# A Computed Binder for an Archaeal Flavin Reductase

## The target and its site

The target is a flavin reductase from Archaea, and the sequence shown may be only one domain of it. Enzymes of this family pass electrons from a nicotinamide cofactor to a flavin. The binder is an 85-residue minibinder. Structures and outcomes here all come from a structure prediction model, and no experiment has tested them.

Target sequence: MKSFKPVKPGVALSNLPMPVTVITVKKGSAINGMAAAWVSQVSIKPPMLMAAISPKRYTWEMMDGVELFAVCVLGEGQKQVGKVFGSVSGRSKDKFKLLGIKPELGRGGTPLIPGSTAAMVCAKKDCVLAGDHYIVVGEVVEAWKGSDAAPLTWYRAEMSALRLQF

Starting binder, the first template: NDDDDEENLNRAFLILLNTPWELSKQGFESIDALIDAVSKAFKEALKAQGIDISPESFEKLMKEIKAIVKEKYDDDGDEFNSFFN

Backbone model:
Amino acid sequence: MKSFKPVKPGVALSNLPMPVTVITVKKGSAINGMAAAWVSQVSIKPPMLMAAISPKRYTWEMMDGVELFAVCVLGEGQKQVGKVFGSVSGRSKDKFKLLGIKPELGRGGTPLIPGSTAAMVCAKKDCVLAGDHYIVVGEVVEAWKGSDAAPLTWYRAEMSALRLQF
Amino acid sequence: NDDDDEENLNRAFLILLNTPWELSKQGFESIDALIDAVSKAFKEALKAQGIDISPESFEKLMKEIKAIVKEKYDDDGDEFNSFFN
């Protein structure tokens, strides 16, 4: 190969720029969320997205028997939100209280994170095991524009704002 | 009271959570070496920010971060991609 150097799969995969999102859920009176980067639109009509979610996450366990979840696209200045929701289990700590976040409520009381560039409430439609993650497919049933901040991306193991050049 | 207040503990925890993230980028010999470096940097950061917590609270926070580090990192320090999802 003249143009390409062999690397481990993870190194190559990290070149896919991904959104930094928080997936939230409400089950009964309990709320929680997790950081997720493996999120993409998968349909225009109806508008649908997917998220690849590990069954090891407490948020995954909470999604059992729950019809709705939200996807909040984090913006510049929200790296700490991403780190907490990516590193800390809602089983052990109230992540909203830890961050001093008072969530706003979407349909079904799903938590929305203030400062997000966009937030979407999704109705679960399908769930498919792919390797060690489940692809959760949701129809976007409620959508909000939020902050004008540049969205955060996950790229080569870094959170960085995606700034448009003008 | 003598117990650390919740706000100070939360501020300390947020500082502590960021420390392995930043130090792991420099490379590390082992998980134990990373944890030792985190403990040192955490003490310095608390002092620099004027955050006062008891030795008991410090050890409890270090126990929590050790569990997170062992779950999210491997011994060669290359596997940050599991933080999300």

The target site mixes helix, strand and loop. One helical stretch offers Gln80, Lys83, Val84 and Ser87, and another offers Lys97 and Leu98. Strand residues include Ala35, Ala36, Trp154, Glu158 and Met159, with loop residues such as Trp38, Arg57 and Lys93 around them. The surface is therefore partly greasy and partly charged. The binder meets it with helix 1, a few residues of helix 3, and the loop that forms its C-terminal tail. Each mutant below is compared with the template, meaning the best design so far.

## Helix 1 and the tail loop

The first mutant carries two substitutions in helix 1: glutamate 6 to alanine and leucine 17 to phenylalanine. In the template, Glu6 forms a salt bridge with the target's Lys97, and Leu17 rests against Val84 and Val88. The mutant is expected to be a much weaker binder, and the template stays. The model finds no trustworthy placement for either new residue, so no new contacts can be read. Alanine has no charge to offer Lys97, which may contribute, but the pair does not show which substitution matters more.

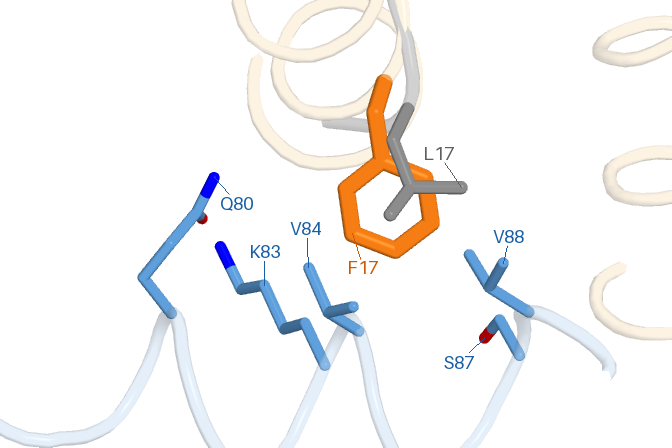
Close-up of leucine 17 to phenylalanine, old side chain gray and new one orange, with the target's Gln80, Lys83, Val84, Ser87 and Val88 in blue. Dashes in these pictures mark polar contacts in a single prediction; a bond that most other predictions lack is treated as absent in the text.

The next mutant changes the tail loop: aspartate 75 to glutamate and phenylalanine 80 to lysine. Asp75 has no lasting contact with the target, and Phe80 only grazes Trp154 and Ala157. This mutant is predicted to bind more tightly and becomes the template. Neither new side chain holds a lasting contact, though the binder's Phe83 now lies against Trp154. Lysine is at ease in water where phenylalanine is not, which may help at a spot with so little target to cover. The contacts do not settle the matter.

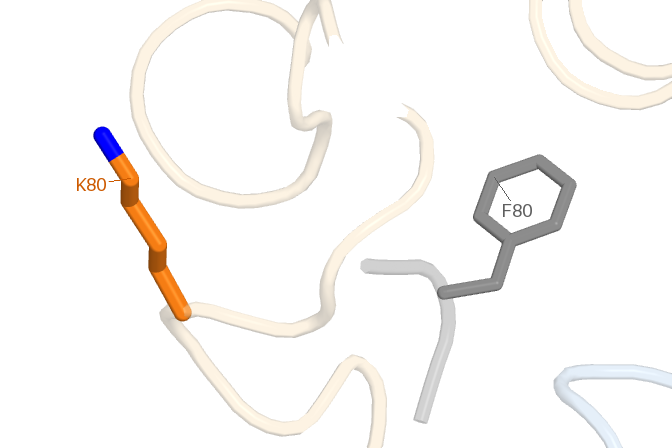
Close-up of phenylalanine 80 to lysine, with the old binder laid onto the new pose and no target residue close enough to be drawn.

## The end of the chain

Now lysine 25 to arginine, in helix 1, is paired with asparagine 85 to glutamine at the last residue of the tail. Lys25 forms a salt bridge with the target's Glu158. Asn85 shares backbone-to-backbone hydrogen bonds with Ala35 and Ser54, its side chain hydrogen-bonds to the backbone of Ala37, Trp38 and Ala52, and it rests against Ala36 and Trp38. The mutant underperforms in silico, and the template is kept. Arg25 retains the salt bridge, while Gln85 is left touching only His133. The longer side chain may settle less reliably here.

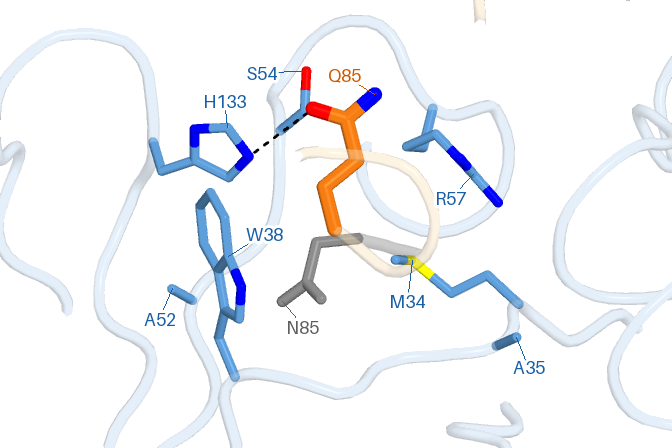
Close-up of asparagine 85 to glutamine, with the target's Met34, Ala35, Trp38, Ala52, Ser54, Arg57 and His133.

The same asparagine 85 to glutamine returns beside glutamate 79 to asparagine. Glu79, in the tail loop, just brushes Gly10 of the target, and Asn85 has the contacts already described. Predicted affinity is essentially unchanged, so the template stays. Asn79 makes no lasting contact. Gln85 this time keeps its side-chain hydrogen bonds to the backbone of Ala37, Trp38 and Ala52, lies against Trp38 and His133, and adds a hydrogen bond from its own backbone to Arg57. Glutamine carries the same amide group as asparagine, which probably explains how it can stand in.

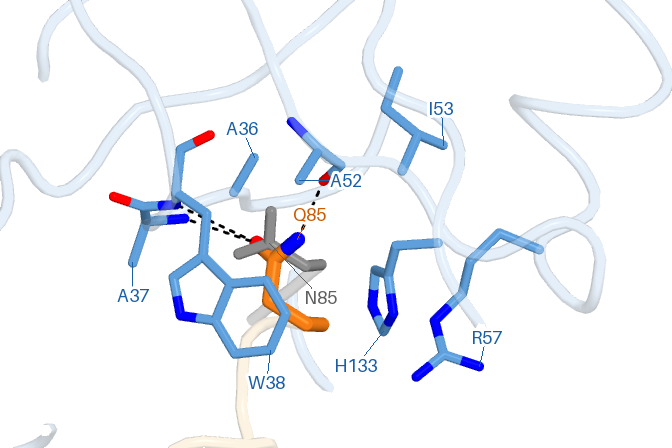
Close-up of asparagine 85 to glutamine, with the target's Ala36, Ala37, Trp38, Ala52, Ile53, Arg57 and His133.

## The target-facing side of helix 1

Leucine 17 to alanine comes with aspartate 78 to asparagine. Leu17 sits against the target's Val84 and Val88, and Asp78, in the tail loop, against Lys8. The mutant is computed to be unfavorable and is set aside. The model cannot place either new residue with confidence. Alanine offers the two valines much less nonpolar surface, a likely cost, although the change at 78 may share the blame.

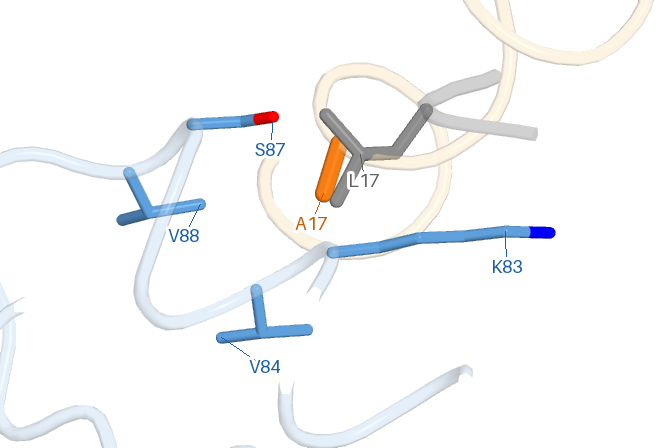
Close-up of leucine 17 to alanine, with the target's Lys83, Val84, Ser87 and Val88.

A single substitution follows in helix 1: asparagine 10 to aspartate. Asn10 lies against the target's Leu98. The mutant is predicted to bind more weakly, and the template does not change. Asp10 still lies against Leu98, so the contact itself explains nothing. What differs is the negative charge, which is probably poorly suited to a greasy leucine.

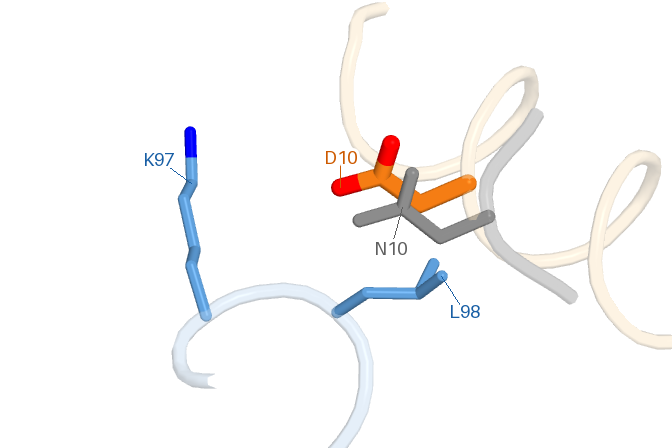
Close-up of asparagine 10 to aspartate, with the target's Lys97 and Leu98.

Tryptophan 21 to glutamate is joined by aspartate 78 to serine. Trp21 covers parts of the target's Lys83, Trp154 and Met159 from helix 1, and Asp78 touches Lys8. Predicted affinity decreases, and the template remains. Glu21 gains a salt bridge with Lys83 but sits near the like charge of Glu158, and Ser78 has no lasting contact. Nearby, Leu17 leaves Val88, Glu22 loses its salt bridge with Lys83, and Lys25 loses its own with Glu158. A charged side chain is probably a poor replacement for a large aromatic one beside Trp154 and Met159.

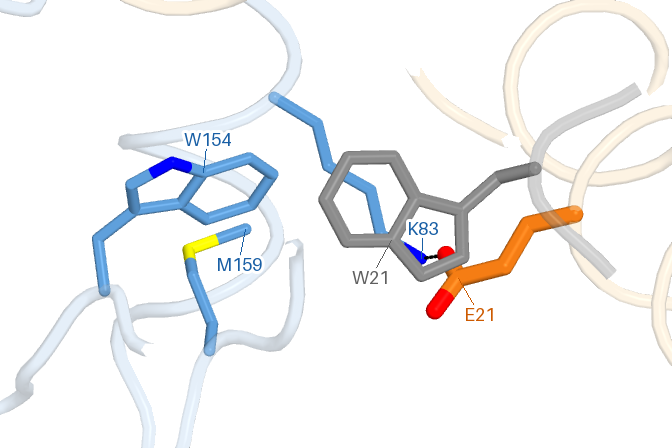
Close-up of tryptophan 21 to glutamate, with the target's Lys83, Trp154 and Met159.

Tryptophan 21 to phenylalanine then tests the same position alone, starting from the same three contacts. This mutant, too, is expected to be a weaker binder, and it is not carried forward. Phe21 reaches only Lys83, and the binder's Phe84 loses its touch on Gly82. Phenylalanine is aromatic but smaller, so size appears to matter here as well as greasiness.

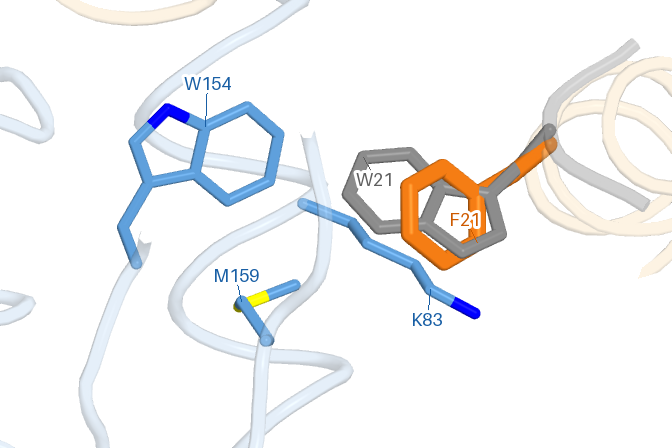
Close-up of tryptophan 21 to phenylalanine, with the target's Lys83, Trp154 and Met159.

## Helix 1 and the aromatic tail

Leucine 17 to methionine is combined with asparagine 85 to tryptophan. Leu17 still faces Val84 and Val88, and Asn85 still holds its hydrogen bonds around Ala35, Trp38 and Ala52. The mutant underperforms in silico by a wide margin, leaving the template in place. Neither new residue has a dependable position. Tryptophan lacks the amide that asparagine uses at the chain end, a plausible handicap, but the methionine cannot be cleared.

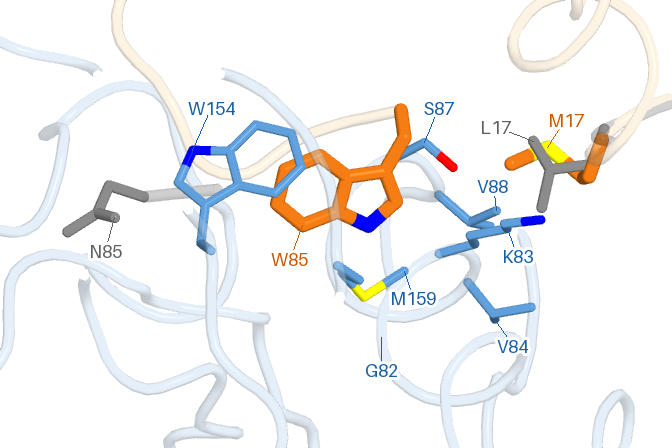
Close-up of asparagine 85 to tryptophan and leucine 17 to methionine, with the mutant laid onto the earlier design's pose and the target's Gly82, Lys83, Val84, Ser87, Val88, Trp154 and Met159.

Two neighboring rings in the tail change together: phenylalanine 83 to leucine and phenylalanine 84 to leucine. Phe83 touches the target's Ser87 and Trp154. Phe84 is nestled among Val20, Ala35, Ala36, Ala37, Gly82, Gly86, Trp154 and Met159. The double mutant is computed to be unfavorable, and the template holds. Leu83 keeps only Trp154, and Leu84 only Ala37 and Trp154. Two smaller side chains probably cover less of this nonpolar surface than two rings.

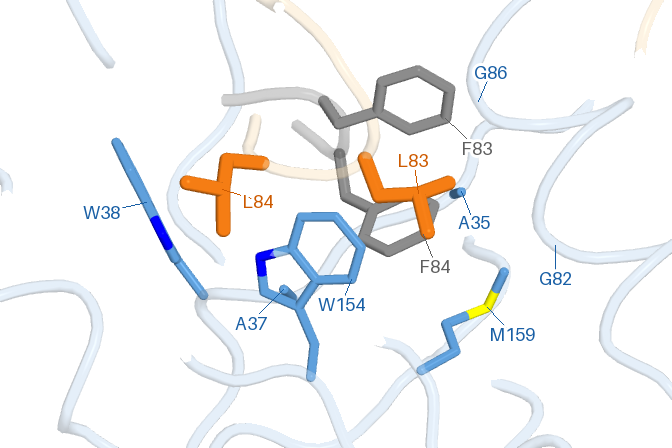
Close-up of phenylalanine 84 to leucine and phenylalanine 83 to leucine, with the target's Ala35, Ala37, Trp38, Gly82, Gly86, Trp154 and Met159.

Lysine 25 to tyrosine is paired with phenylalanine 83 to histidine. Lys25 has its salt bridge with Glu158, and Phe83 its contacts with Ser87 and Trp154. Predicted affinity decreases sharply, and the template stands. The model is unsure where both new residues go. Tyrosine has no positive charge to offer Glu158, which may be part of the loss, but the histidine is not ruled out.

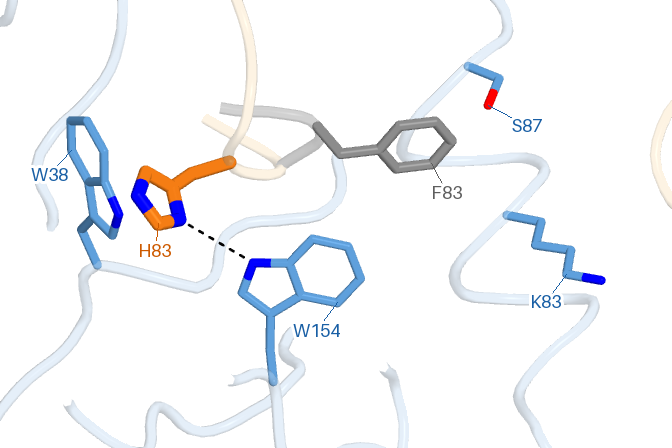
Close-up of phenylalanine 83 to histidine, with the target's Trp38, Lys83, Ser87 and Trp154.

Leucine 17 to serine comes with phenylalanine 84 to valine, replacing the side chain that faces Val84 and Val88 and the ring nestled between the alanines and Trp154. The mutant is predicted to bind far more weakly, and nothing is carried forward. Again no reliable pose emerges for the new residues. Both substitutions remove nonpolar bulk, a reasonable suspect, but their shares cannot be separated.

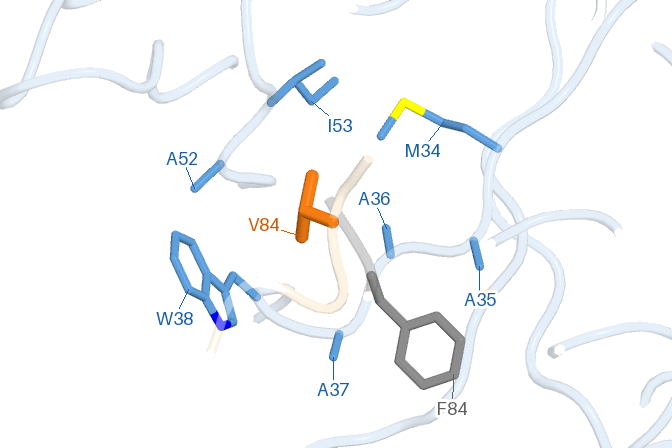
Close-up of phenylalanine 84 to valine, with the target's Met34, Ala35, Ala36, Ala37, Trp38, Ala52 and Ile53.

## The chain end and its neighbors

Asparagine 85 to glutamine now appears alone, against the same hydrogen-bonded asparagine. The mutant is expected to be a weaker binder, so the template is retained. Gln85 merely skims Ser54, Arg57 and His133, while Phe83 drifts from Ser87 and Phe84 from Ala36 and Gly82. The extra length may again unsettle the chain end.

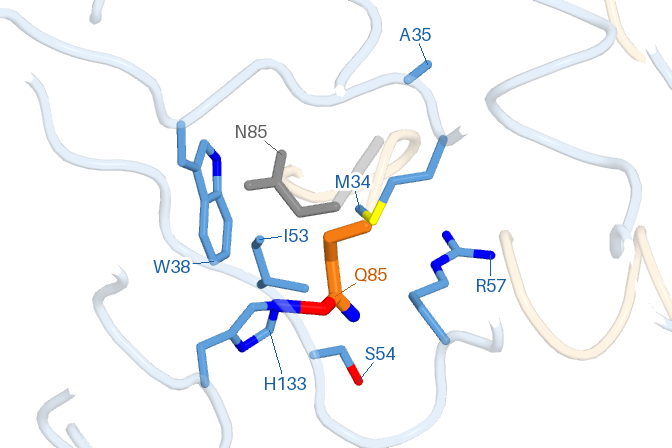
Close-up of asparagine 85 to glutamine, with the target's Met34, Ala35, Trp38, Ile53, Ser54, Arg57 and His133.

The same substitution is then joined by proline 20 to alanine. Pro20 lies in helix 1 and has no lasting contact with the target. The pair outperforms the template in silico and replaces it. Ala20 touches nothing steadily either. Gln85 rests against Trp38, and its backbone hydrogen-bonds to Arg57. Glu6 now lies against Lys97, and Leu17 gains Lys83 but gives up Val88. Since glutamine 85 alone is unfavorable on this same template, the gain seems to need alanine 20, perhaps because alanine suits a helix better than proline. Alanine 20 alone is untested.

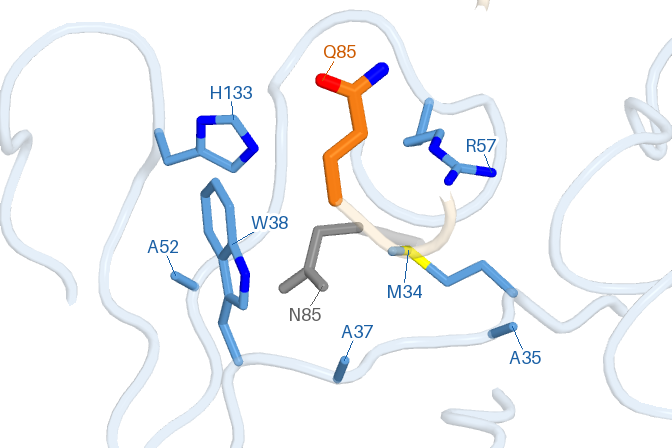
Close-up of asparagine 85 to glutamine, with the target's Met34, Ala35, Ala37, Trp38, Ala52, Arg57 and His133.

On the new template, phenylalanine 84 to leucine is made alone, starting from the ring's broad contacts with the alanines, glycines, Val20, Trp154 and Met159. Predicted affinity barely moves, and the template is kept. Leu84 holds Val20, Ala37 and Trp154 and gains a backbone-to-backbone hydrogen bond with Ala37, while Glu6 leaves Lys97. Leucine is also nonpolar, which may be enough when Phe83 is still present.

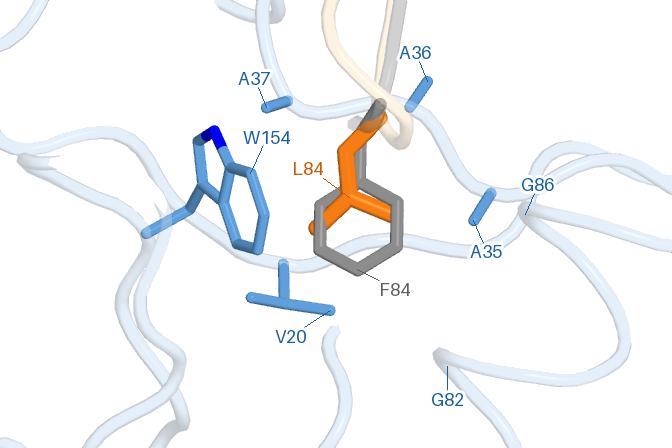
Close-up of phenylalanine 84 to leucine, with the target's Val20, Ala35, Ala36, Ala37, Gly82, Gly86 and Trp154.

## The polar and charged rim

Leucine 14 to tyrosine, in helix 1, is combined with glutamate 64 to glutamine, in helix 3. Leu14 lies against the target's Leu98, and Glu64 forms a salt bridge with Lys93. The mutant is computed to be strongly unfavorable, and the template stays. Tyr14 actually touches more, meeting Gln80, Leu98 and Leu99 and hydrogen-bonding through its side chain to the backbone of Leu98. Gln64 keeps a hydrogen bond to Lys93 but not the charge pairing, and Glu6 loses Lys97. The lost charge may matter, yet the contacts do not account for so large a drop.

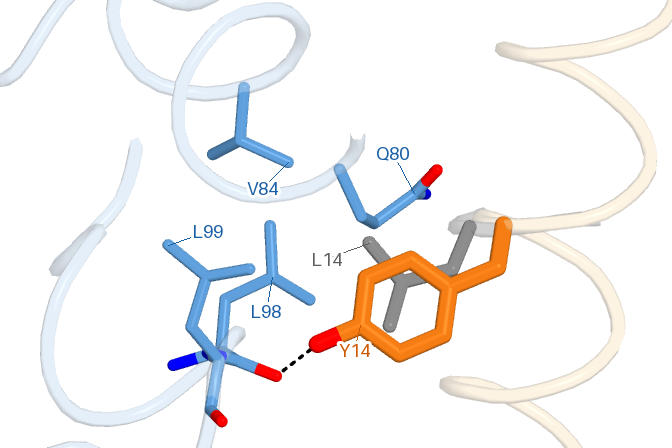
Close-up of leucine 14 to tyrosine, with the target's Gln80, Val84, Leu98 and Leu99.

Asparagine 10 to glutamine and asparagine 18 to tryptophan both fall in helix 1. Asn10 rests against Leu98, and Asn18 hydrogen-bonds to the target's Gln80 and Lys83. The mutant is predicted to bind much more weakly and is dropped. Gln10 keeps Leu98. Trp18 lies against Gln80 and Lys83 without the hydrogen bonds, Glu6 loses Lys97, and Phe84 loses Gly86. A bulky, mostly nonpolar ring is probably a poor partner for two polar side chains, though the change at 10 is not excluded.

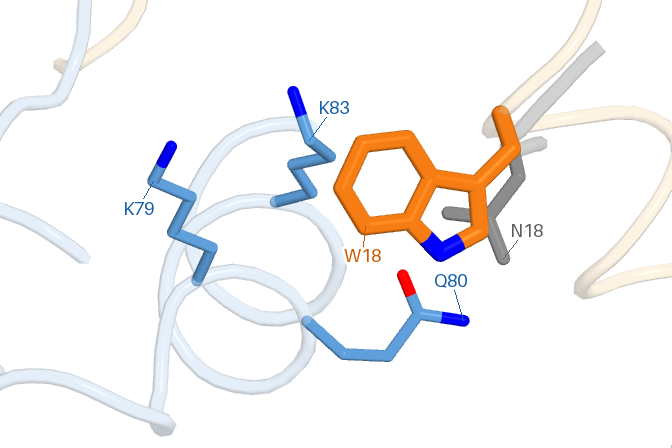
Close-up of asparagine 18 to tryptophan, with the target's Lys79, Gln80 and Lys83.

Lysine 25 to arginine returns, this time alone. Lys25 holds its salt bridge with Glu158. The mutant is predicted to bind more tightly and becomes the template. Arg25 keeps the salt bridge and adds a side-chain hydrogen bond to the backbone of Ala157. Elsewhere Leu17 regains Val88, Asp78 meets Val11, and Asn81 meets Ser14. Arginine keeps the positive charge and has more hydrogen-bonding capacity than lysine, a likely advantage here.

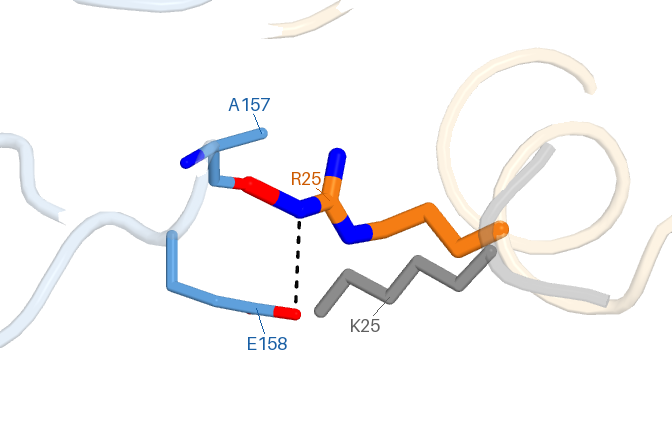
Close-up of lysine 25 to arginine, with the target's Ala157 and Glu158.

## What this target wants from a binder

The last template is the best design overall, and it is computed to be a far stronger binder than the starting one. It carries alanine 20, arginine 25, glutamate 75, lysine 80 and glutamine 85.

Final binder: NDDDDEENLNRAFLILLNTAWELSRQGFESIDALIDAVSKAFKEALKAQGIDISPESFEKLMKEIKAIVKEKYDEDGDEKNSFFQ

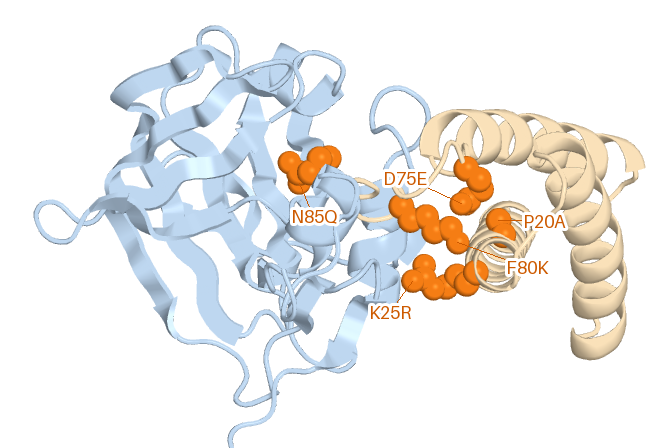
The whole final complex, target pale blue and binder pale orange, with the side chains that differ from the start shown as orange spheres.

The predictions favor a greasy core with a polar, charged rim. In helix 1, they favor leucine at 17, facing Val84 and Val88: phenylalanine, alanine, methionine and serine all came out weaker, though always alongside another substitution. They favor tryptophan at 21, against Lys83, Trp154 and Met159, where even phenylalanine alone falls short.

In the tail, nonpolar bulk at 83 and 84 suits the surface around Trp154 and the alanines. Leucine at 84 alone is tolerated, but changing both rings to leucine is unfavorable.

Around the rim, a positive charge at 25 suits Glu158, with arginine preferred in the improved template; its earlier pairing with glutamine 85 did not help. Glutamate 64 facing Lys93 and asparagine 18 facing Gln80 and Lys83 look worth keeping, but they were tested only in pairs. At 10, the predictions speak against a negative charge beside Leu98.

The chain end depends on its surroundings. Glutamine 85 is unfavorable alone, neutral in one pairing and part of a gain with alanine 20, so it is best judged together with the rest of the binder. The gains at 75 and 80, made together, also suggest that positions with little target contact deserve attention.